Side-chain changes in a minibinder against a putative DnaT-like domain protein

The surface covered by the binder consisted almost entirely of loops, in which aspartate and glutamate side chains lay among glycines and polar residues. It belonged to a putative DnaT-like domain-containing protein from Burkholderiales. All structures were computer models, and the effects on binding were predicted from them rather than measured.

Target sequence: MALIVETGTGLANAASYASVAAADAYHASRGNALWNTLATERKEQLLRAATDYMVVYAASWSGSRQYAEQALDWPRDGAEAFDFDVPQSTVPAQVVNACAVLALKAAAGPLLPDPAQAKKRQKVGPLEVEYQDYSTSTKRYASVDAMLLPFFGAGGGSIYMARLERS

Starting binder, a helical design of 80 residues: SEYEGMSPEELKAVILELKRRLRLARRRLPAGLAYLLKAMGQPAYIRFSRAERNGDEAKMREALREFISIVNIAEAYLAQ

Here is the predicted structure of the unmutated complex.
């Protein structure tokens, strides 16, 4: 199945914020040579995984989804970034680029490990339970959060908040 | 009113200019007032955007009137 990319029309079946071509251009311009070694089908899978991960930002974006049936959080009405309006029916370049960055990270392993599996293995001992709750509930990537921070709203704004992990 | 003869495209140009004026005004306001007026303005702009997408000109004008009142508050404060 070809990758269905959200470009600002509010598709009900979009699977990615970035096309393979957009991710190729992004990584080439930054010298991320590993991306260029991947087959197209693998790149598409990684872009889907990156877009799935980006649901962690759903409560953080400024503005509101444009259509009830759209698959992804973008496009949005009333979104703002850098003290300017984000135009309706668009996906910001920073959102597309964040998807491309996360897609490359996904090549090294799952972006968001399944916390239910982790909990099943460690049901005893208060200390272990606290560790799993901190370490497996949400995995964040500070560089990606920083790219997206200007697009977050007041109620959902997120400075990179370390969930204190018991290290 | 002044807006009854405007096309949807003209109404859009008006509210975008008002958003620009509000953004500039908020930089000069006390932080609490700037926050409040932004919090009041965003829902009105979103309602305008949805009305525009639905072709509902009456709701576009209603949302625009609400947005105008918010801009008027900001600019009246700065004029004193």
């Amino acid at each position: 199945m070809a990758l269905i990319v959200e470009t600002g029309t509010g598709l009900a079946n979009a699977a990615s914020y970035a096309s393979v071509a957009a991710a190729d251009a992004y990584h080439a311009s930054r010298g991320n040579a590993l991306w260029n070694t991947l087959a197209t089908e693998r790149k598409e899978q990684l872009l889907r995984a990156a877009t799935d991960y980006m649901v962690v930002y759903a409560a953080s974006w400024s503005g509101s989804r444009q259509y009830a049936e759209q698959a992804l959080d973008w496009p949005r009405d009333g979104a703002e970034a850098f003290d300017f309006d984000v135009p309706q029916s668009t996906v910001p370049a920073q959102v597309v680029n964040a998807c491309a960055v996360l897609a490359l990270k996904a090549a090294a392993g799952p972006l968001l490990p399944d916390p239910a599996q982790a909990k099943k293995r460690q049901k005893v001992g208060p200390l272990e339970v606290e560790y799993q709750d901190y370490s497996t509930s949400t995995k964040r990537y500070a560089s990606v959060d920083a790219m997206l921070l200007p697009f977050f709203g007041a109620g959902g704004g997120s400075i990179y908040m370390a969930r204190l992990e018991r290290s | 009113s002044e807006y009854e003869g405007m096309s949807p495209e003209e109404l859009k140009a008006v509210i975008l200019e008002l958003k620009r004026r509000l953004r500039l005004a908020r930089r000069r306001l006390p932080a609490g007032l700037a926050y409040l007026l932004k919090a009041m303005g965003q829902p009105a702009y979103i309602r305008f955007s949805r009305a525009e997408r639905n072709g509902d000109e009456a709701k576009m004008r209603e949302a625009l009137r609400e947005f105008i009142s918010i801009v008027n508050i900001a600019e009246a404060y700065l004029a004193q």

On the binder's first helix, K19 formed salt bridges with target E80 and D85, while R23 and R27 engaged target D83. On the second, K38 paired with target E80, Q42 and Y45 met target G78, and I46, S49, R50 and R53 gathered around target D77. Each step was made on the parent sequence, meaning the best design up to that point, and compared with it.

The first step was R50F/R53P, on the second helix. Both arginines had formed salt bridges with target D77, and R53 had also rested against target Q66 and Y67. The variant was predicted to bind far more weakly and could not be placed reliably on the target, so the starting design stayed as the parent sequence. Lost positive charge and a helix distorted by proline were both plausible causes, but this step could not separate them.

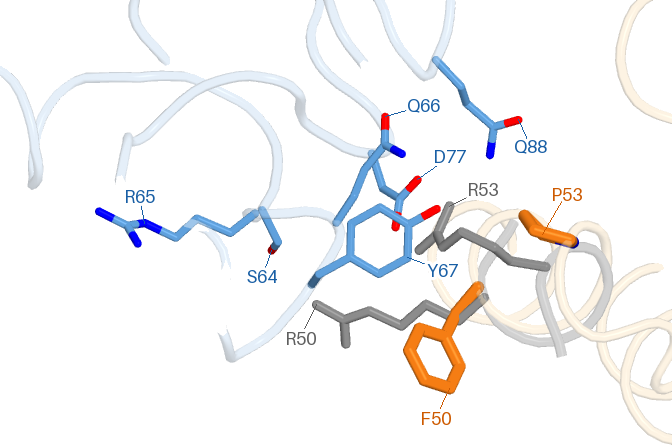
R50F/R53P laid onto the parent's pose near target Q66, Y67 and D77, with old side chains in gray, new ones in orange and target residues in blue. Only one of the repeated predictions is pictured each time, with dashes for its possible hydrogen bonds; the discussion ignores those that don't recur across predictions.

R53E changed just one of those arginines, the one touching target Q66, Y67 and D77. It gave a far poorer predicted binder, again without a dependable pose. A glutamate here would probably repel D77, where arginine had attracted it.

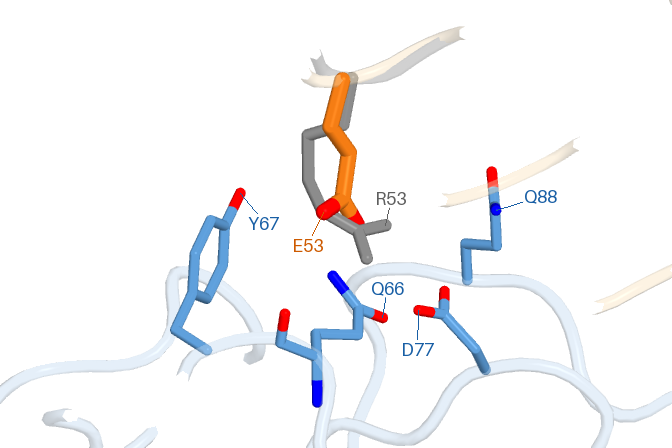
R53E laid onto the parent's pose beside target Q66, Y67 and D77.

R53K put lysine in place of the same arginine next to target D77. Predicted binding was weaker, though the drop was smaller than with glutamate, and the binder's position was uncertain. Charge therefore seemed to be only part of arginine's contribution. Its broad, flat guanidinium group may have been better able to pair with D77 while lying against target Q66 and Y67. R53 was retained.

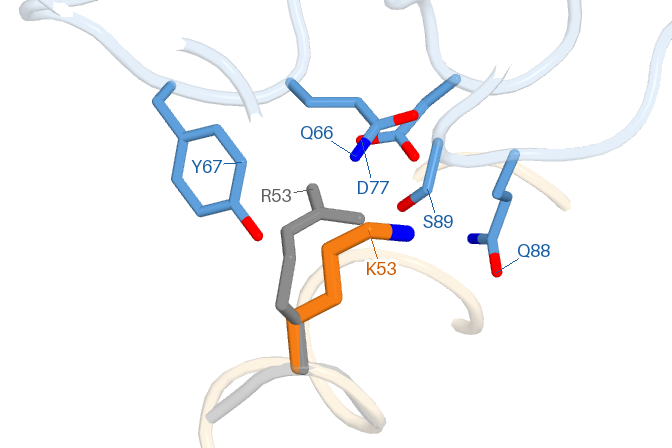
R53K laid onto the parent's pose near target Q66, Y67, D77 and Q88.

K19H/S49T altered both contact helices. Binder K19 had bridged target E80 and D85, and S49 had sat against target D77. Predicted binding was about the same, and the pair was not carried forward. H19 hydrogen-bonded to E80 and touched both E80 and D85, while T49 hydrogen-bonded to D77 and contacted target Q88. These new interactions may have offset the lost salt bridges.

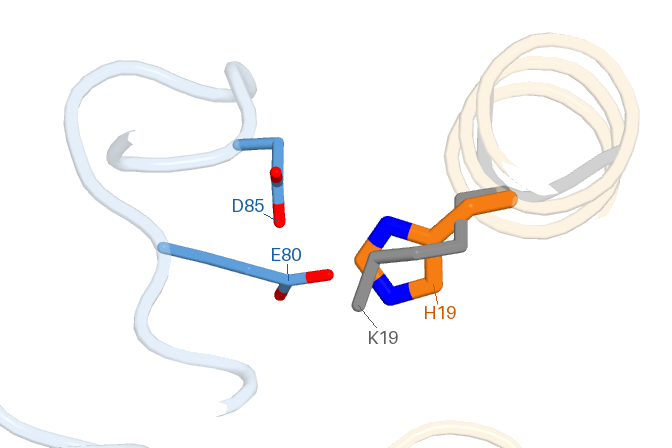
K19H beside target E80 and D85, with the parent laid onto the variant's pose.

K19D/R50D replaced the lysine paired with target E80 and D85 and an arginine paired with target D77. This design was predicted to bind much more weakly and was set aside. No reliable complex emerged, probably because the new carboxylates faced acidic partners, although the share of each change was unknown.

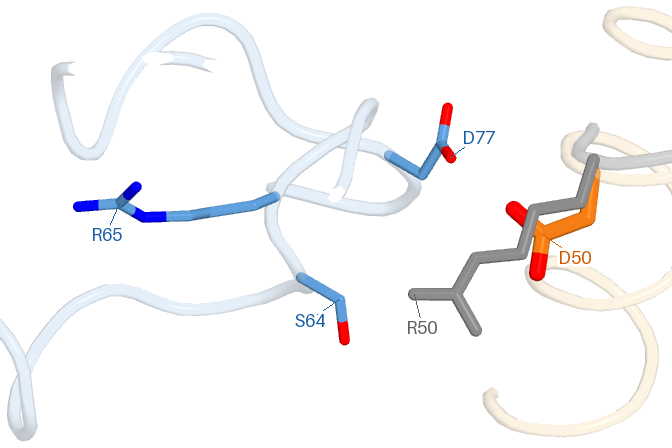
R50D laid onto the parent's pose near target S64, R65 and D77.

K12N changed a first-helix lysine that had only grazed target Q88. The result was a poorer predicted binder with no well-defined pose, and K12 stayed. So faint a contact did not explain the loss, though a longer-range attraction between lysine and the acidic surface might have mattered.

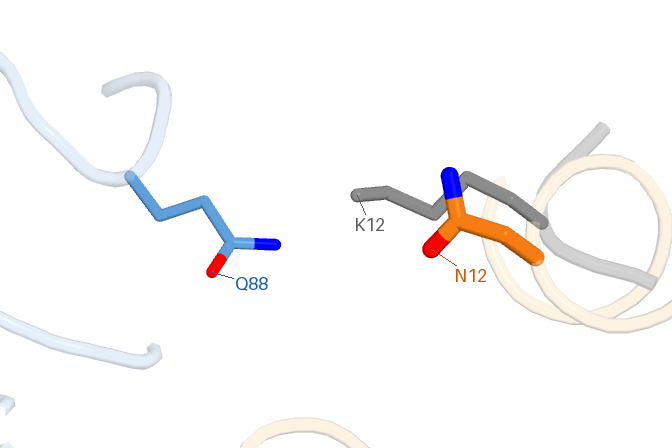
K12N shown with target Q88.

K38Y/Y45F changed two positions on the second helix, where K38 had formed a salt bridge with target E80 and Y45 had lain against target G78. The variant was predicted to bind far more tightly and became the parent sequence. Y38 made light contact with target S62, G63, E80, G153 and A154, and F45 remained on G78. Elsewhere, binder L16 came against target D85, I46 reached target S64, and K19 shifted its packing from D85 to E80, while R50 lost its salt bridge to target D77. Aromatic rings can lie close to the exposed backbone of glycine-containing loops, which may have helped the binder settle. Neither change was tested alone, so the gain belonged to the pair.

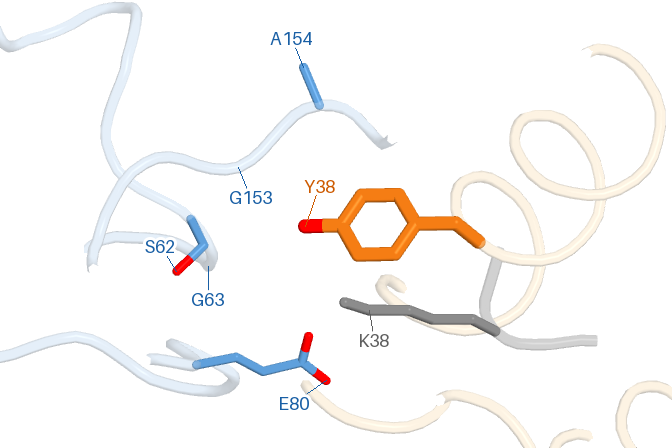
K38Y among target S62, G63, E80, G153 and A154.

L16M replaced the first-helix leucine that now touched target D85. It produced a better predicted binder and was carried forward. M16 kept the contact with D85, binder R26 gained a salt bridge to target E80, and R27 packed against target D83. Binder K19 moved its packing from target E80 to G78, and I46 drew away from target D77. Being unbranched and flexible, methionine may have preserved a nonpolar contact while letting the charged residues along the helix fit more closely.

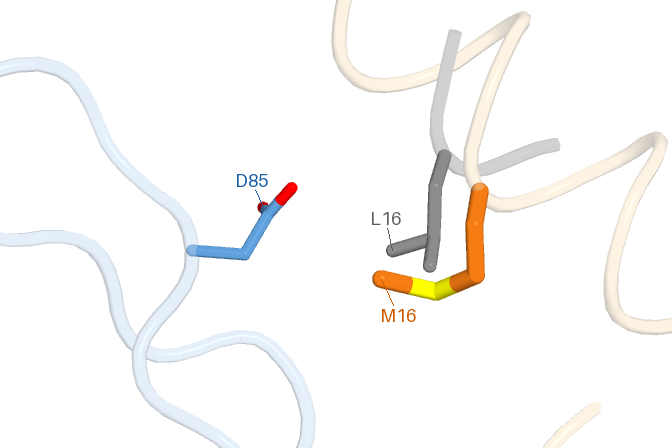
L16M next to target D85.

M16Q exchanged that methionine, still resting on target D85, for glutamine. Predicted binding became far weaker, so methionine was kept. Q16 made no lasting contact with the target. Binder R23 lost a salt bridge to target E80, K19 shifted its packing from target G78 to D85, and Y38 gained packing on E80. Since glutamine is close to methionine in size, its polar amide was the likelier problem.

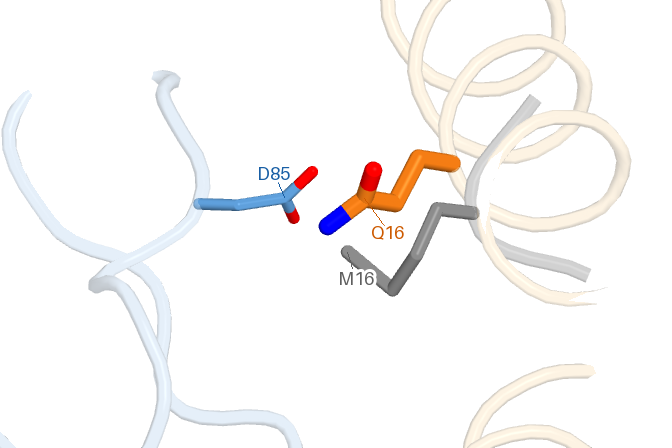
M16Q next to target D85.

I46Y changed a second-helix isoleucine that lay against target S64. The design was predicted to bind more tightly and became the parent sequence. Y46 also lay against S64, and the differences appeared further along the helix. Binder Y35 met target G153, and Y38 gained packing on target S62 and a hydrogen bond to the backbone of G63, while Q42 lost its bond to the backbone of target G78. The larger ring may have adjusted how the whole helix sat on these loops.

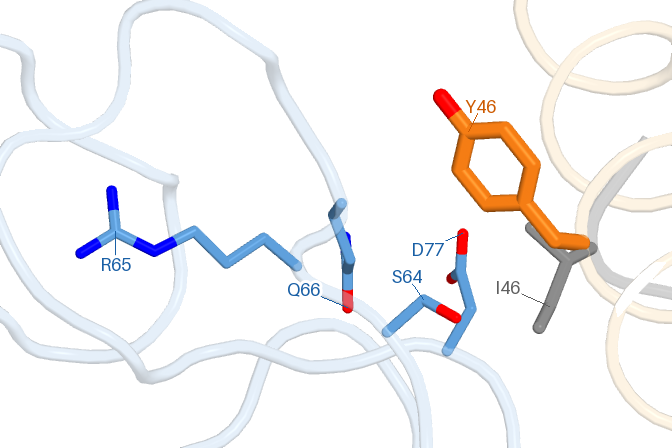
I46Y with target S64, R65, Q66 and D77.

R27E reversed the charge of a first-helix arginine that had both packed against target D83 and formed a salt bridge with it. The variant was a much poorer predicted binder and was dropped. It had no trustworthy pose, consistent with repulsion between the new glutamate and D83.

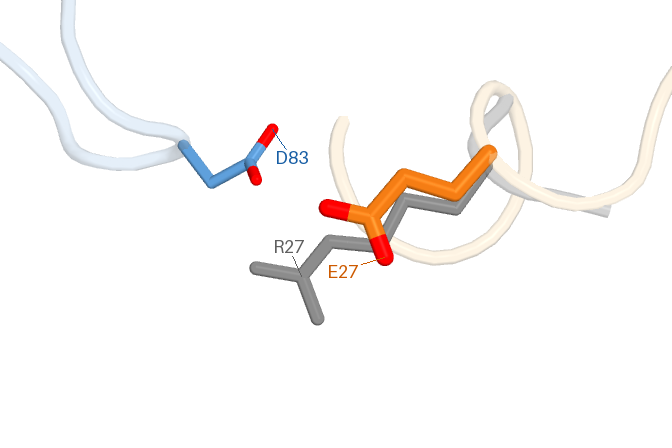
R27E laid onto the parent's pose beside target D83.

Y38H replaced a tyrosine that by then touched target S62 and E80 and hydrogen-bonded to the backbone of G63 and G78. It was predicted to bind far more weakly, and Y38 remained. H38 held no consistent contact, binder Y35 left target G153, and Q42 lost its contacts with target G63 and S64. Histidine was probably too short to span the loops as tyrosine's ring and hydroxyl had.

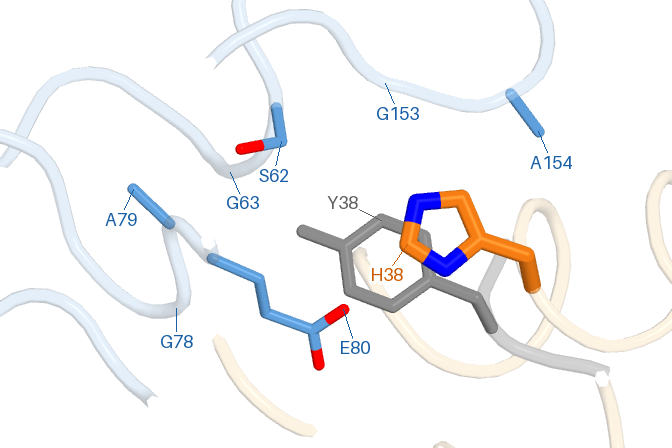
Y38H among target S62, G63, G78, E80 and G153.

A31L/S49N changed two well-separated residues of the second helix. A31 had just brushed target I159, while S49 had packed against target D77 and hydrogen-bonded to Q88. Together they made a far poorer predicted binder, and neither was kept. L31 reached target G155, and N49 hydrogen-bonded to both D77 and Q88, but binder Y35 lost contact with target G153 and F45 with D77. One or both larger side chains may have made local contacts at the expense of the helix's overall fit.

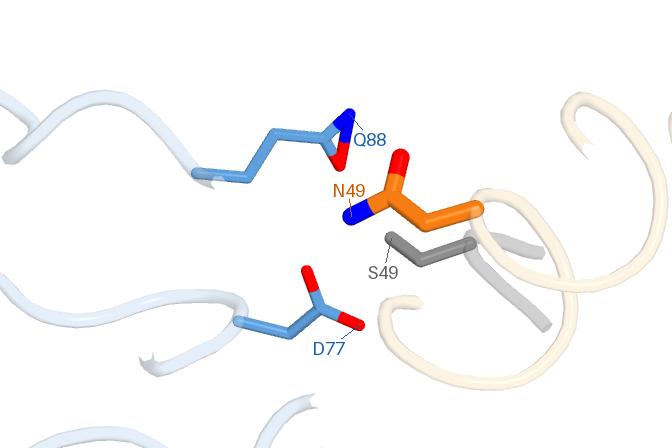
S49N with target D77 and Q88.

P43E replaced a second-helix proline that had no regular contact with the target. Predicted binding was much weaker, so the proline stayed. E43 made no regular contact either, but the binder shifted. Its K19 came away from target G78 and Y35 from G153, while Y38 gained a hydrogen bond to target E80 and Q42 one to the backbone of G78. Direct contacts at position 43 offered no explanation; altered helix geometry or added negative charge could have been responsible.

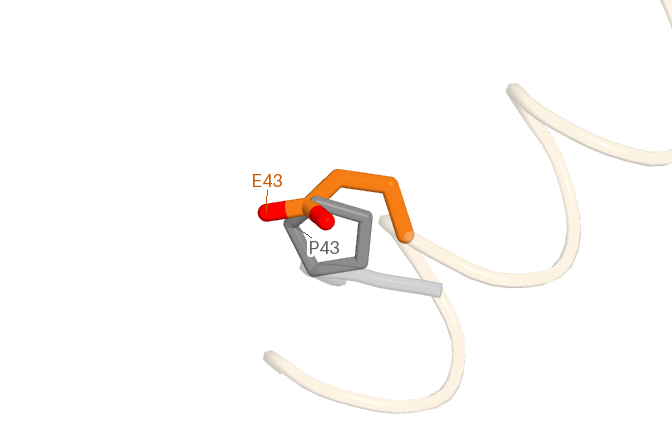
P43E on the binder, with no target residue close enough to be drawn.

K19N changed the lysine that bridged target E80 and D85 and also packed against G78 and bonded to its backbone. The variant was predicted to bind far more weakly, lacked a reliable pose and was discarded. Asparagine, short and neutral, probably could not reach these partners. The larger histidine had still reached E80 and D85, although in an earlier parent sequence and alongside S49T.

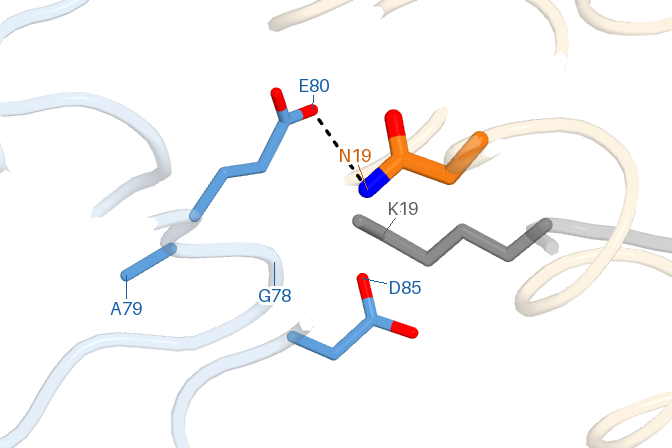
K19N near target G78, A79, E80 and D85.

Y46D/N72D replaced the tyrosine resting on target S64 and a third-helix asparagine with no stable target contact. The outcome was a much poorer predicted binder whose placement was uncertain. Losing the ring and putting a carboxylate near target D77 was a plausible cause, but a contribution from N72D could not be excluded. Neither change was adopted.

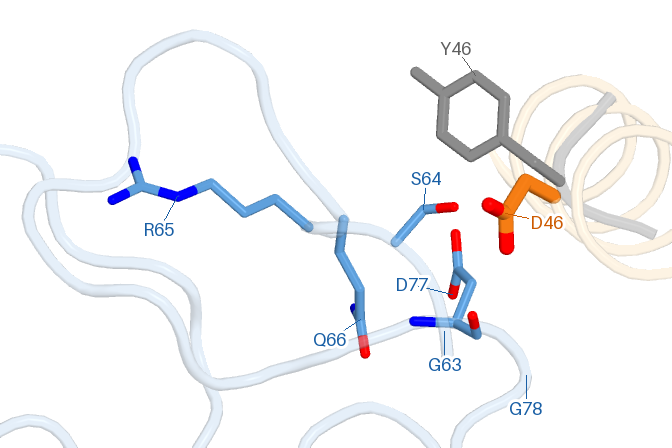
Y46D laid onto the parent's pose near target G63, S64 and D77.

M16K put lysine in place of the methionine lying against target D85. It was predicted to bind far more weakly, with no dependable pose, and was not kept. Although lysine might have been expected to pair with D85, this result and that of M16Q suggested that the position needed a nonpolar side chain even beside an acid.

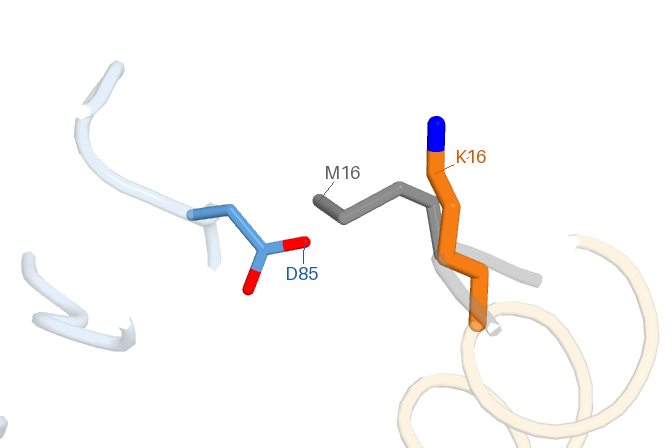
M16K next to target D85.

The best design overall carried L16M/K38Y/Y45F/I46Y. It was predicted to bind far more tightly than the starting design, and its interface was modelled with confidence.

Final sequence: SEYEGMSPEELKAVIMELKRRLRLARRRLPAGLAYLLYAMGQPAFYRFSRAERNGDEAKMREALREFISIVNIAEAYLAQ

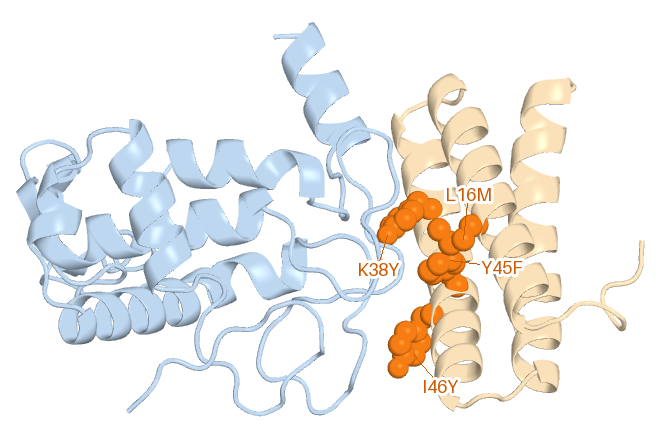
The whole final complex, with the target in pale blue, the binder in pale orange and the side chains that differ from the start as orange spheres.

Against this target, the predictions favored long, positively charged side chains facing the acidic loop residues. Binder K19 and R23 paired with target E80 and D85, R26 with E80, R27 with D83, and R53 with D77. Single changes supported K19, R27 and the peripheral K12, and favored arginine over lysine at 53; the roles of R23 and R26 rested on modelled contacts alone. Position 16 called for a nonpolar side chain, with methionine ahead of leucine.

Along the second helix, the predictions favored aromatic rings against the target's small loop residues: tyrosine at 38 reaching the backbone of G63 and G78, tyrosine at 46 on S64, and phenylalanine at 45 on D77 and G78, the last tested only together with K38Y. Binder Y35, Q42 and S49 completed that face. The predictions disfavored new acidic residues on the contact helices, polar or charged residues at 16, histidine at 38, asparagine at 19, and the joint enlargement of positions 31 and 49.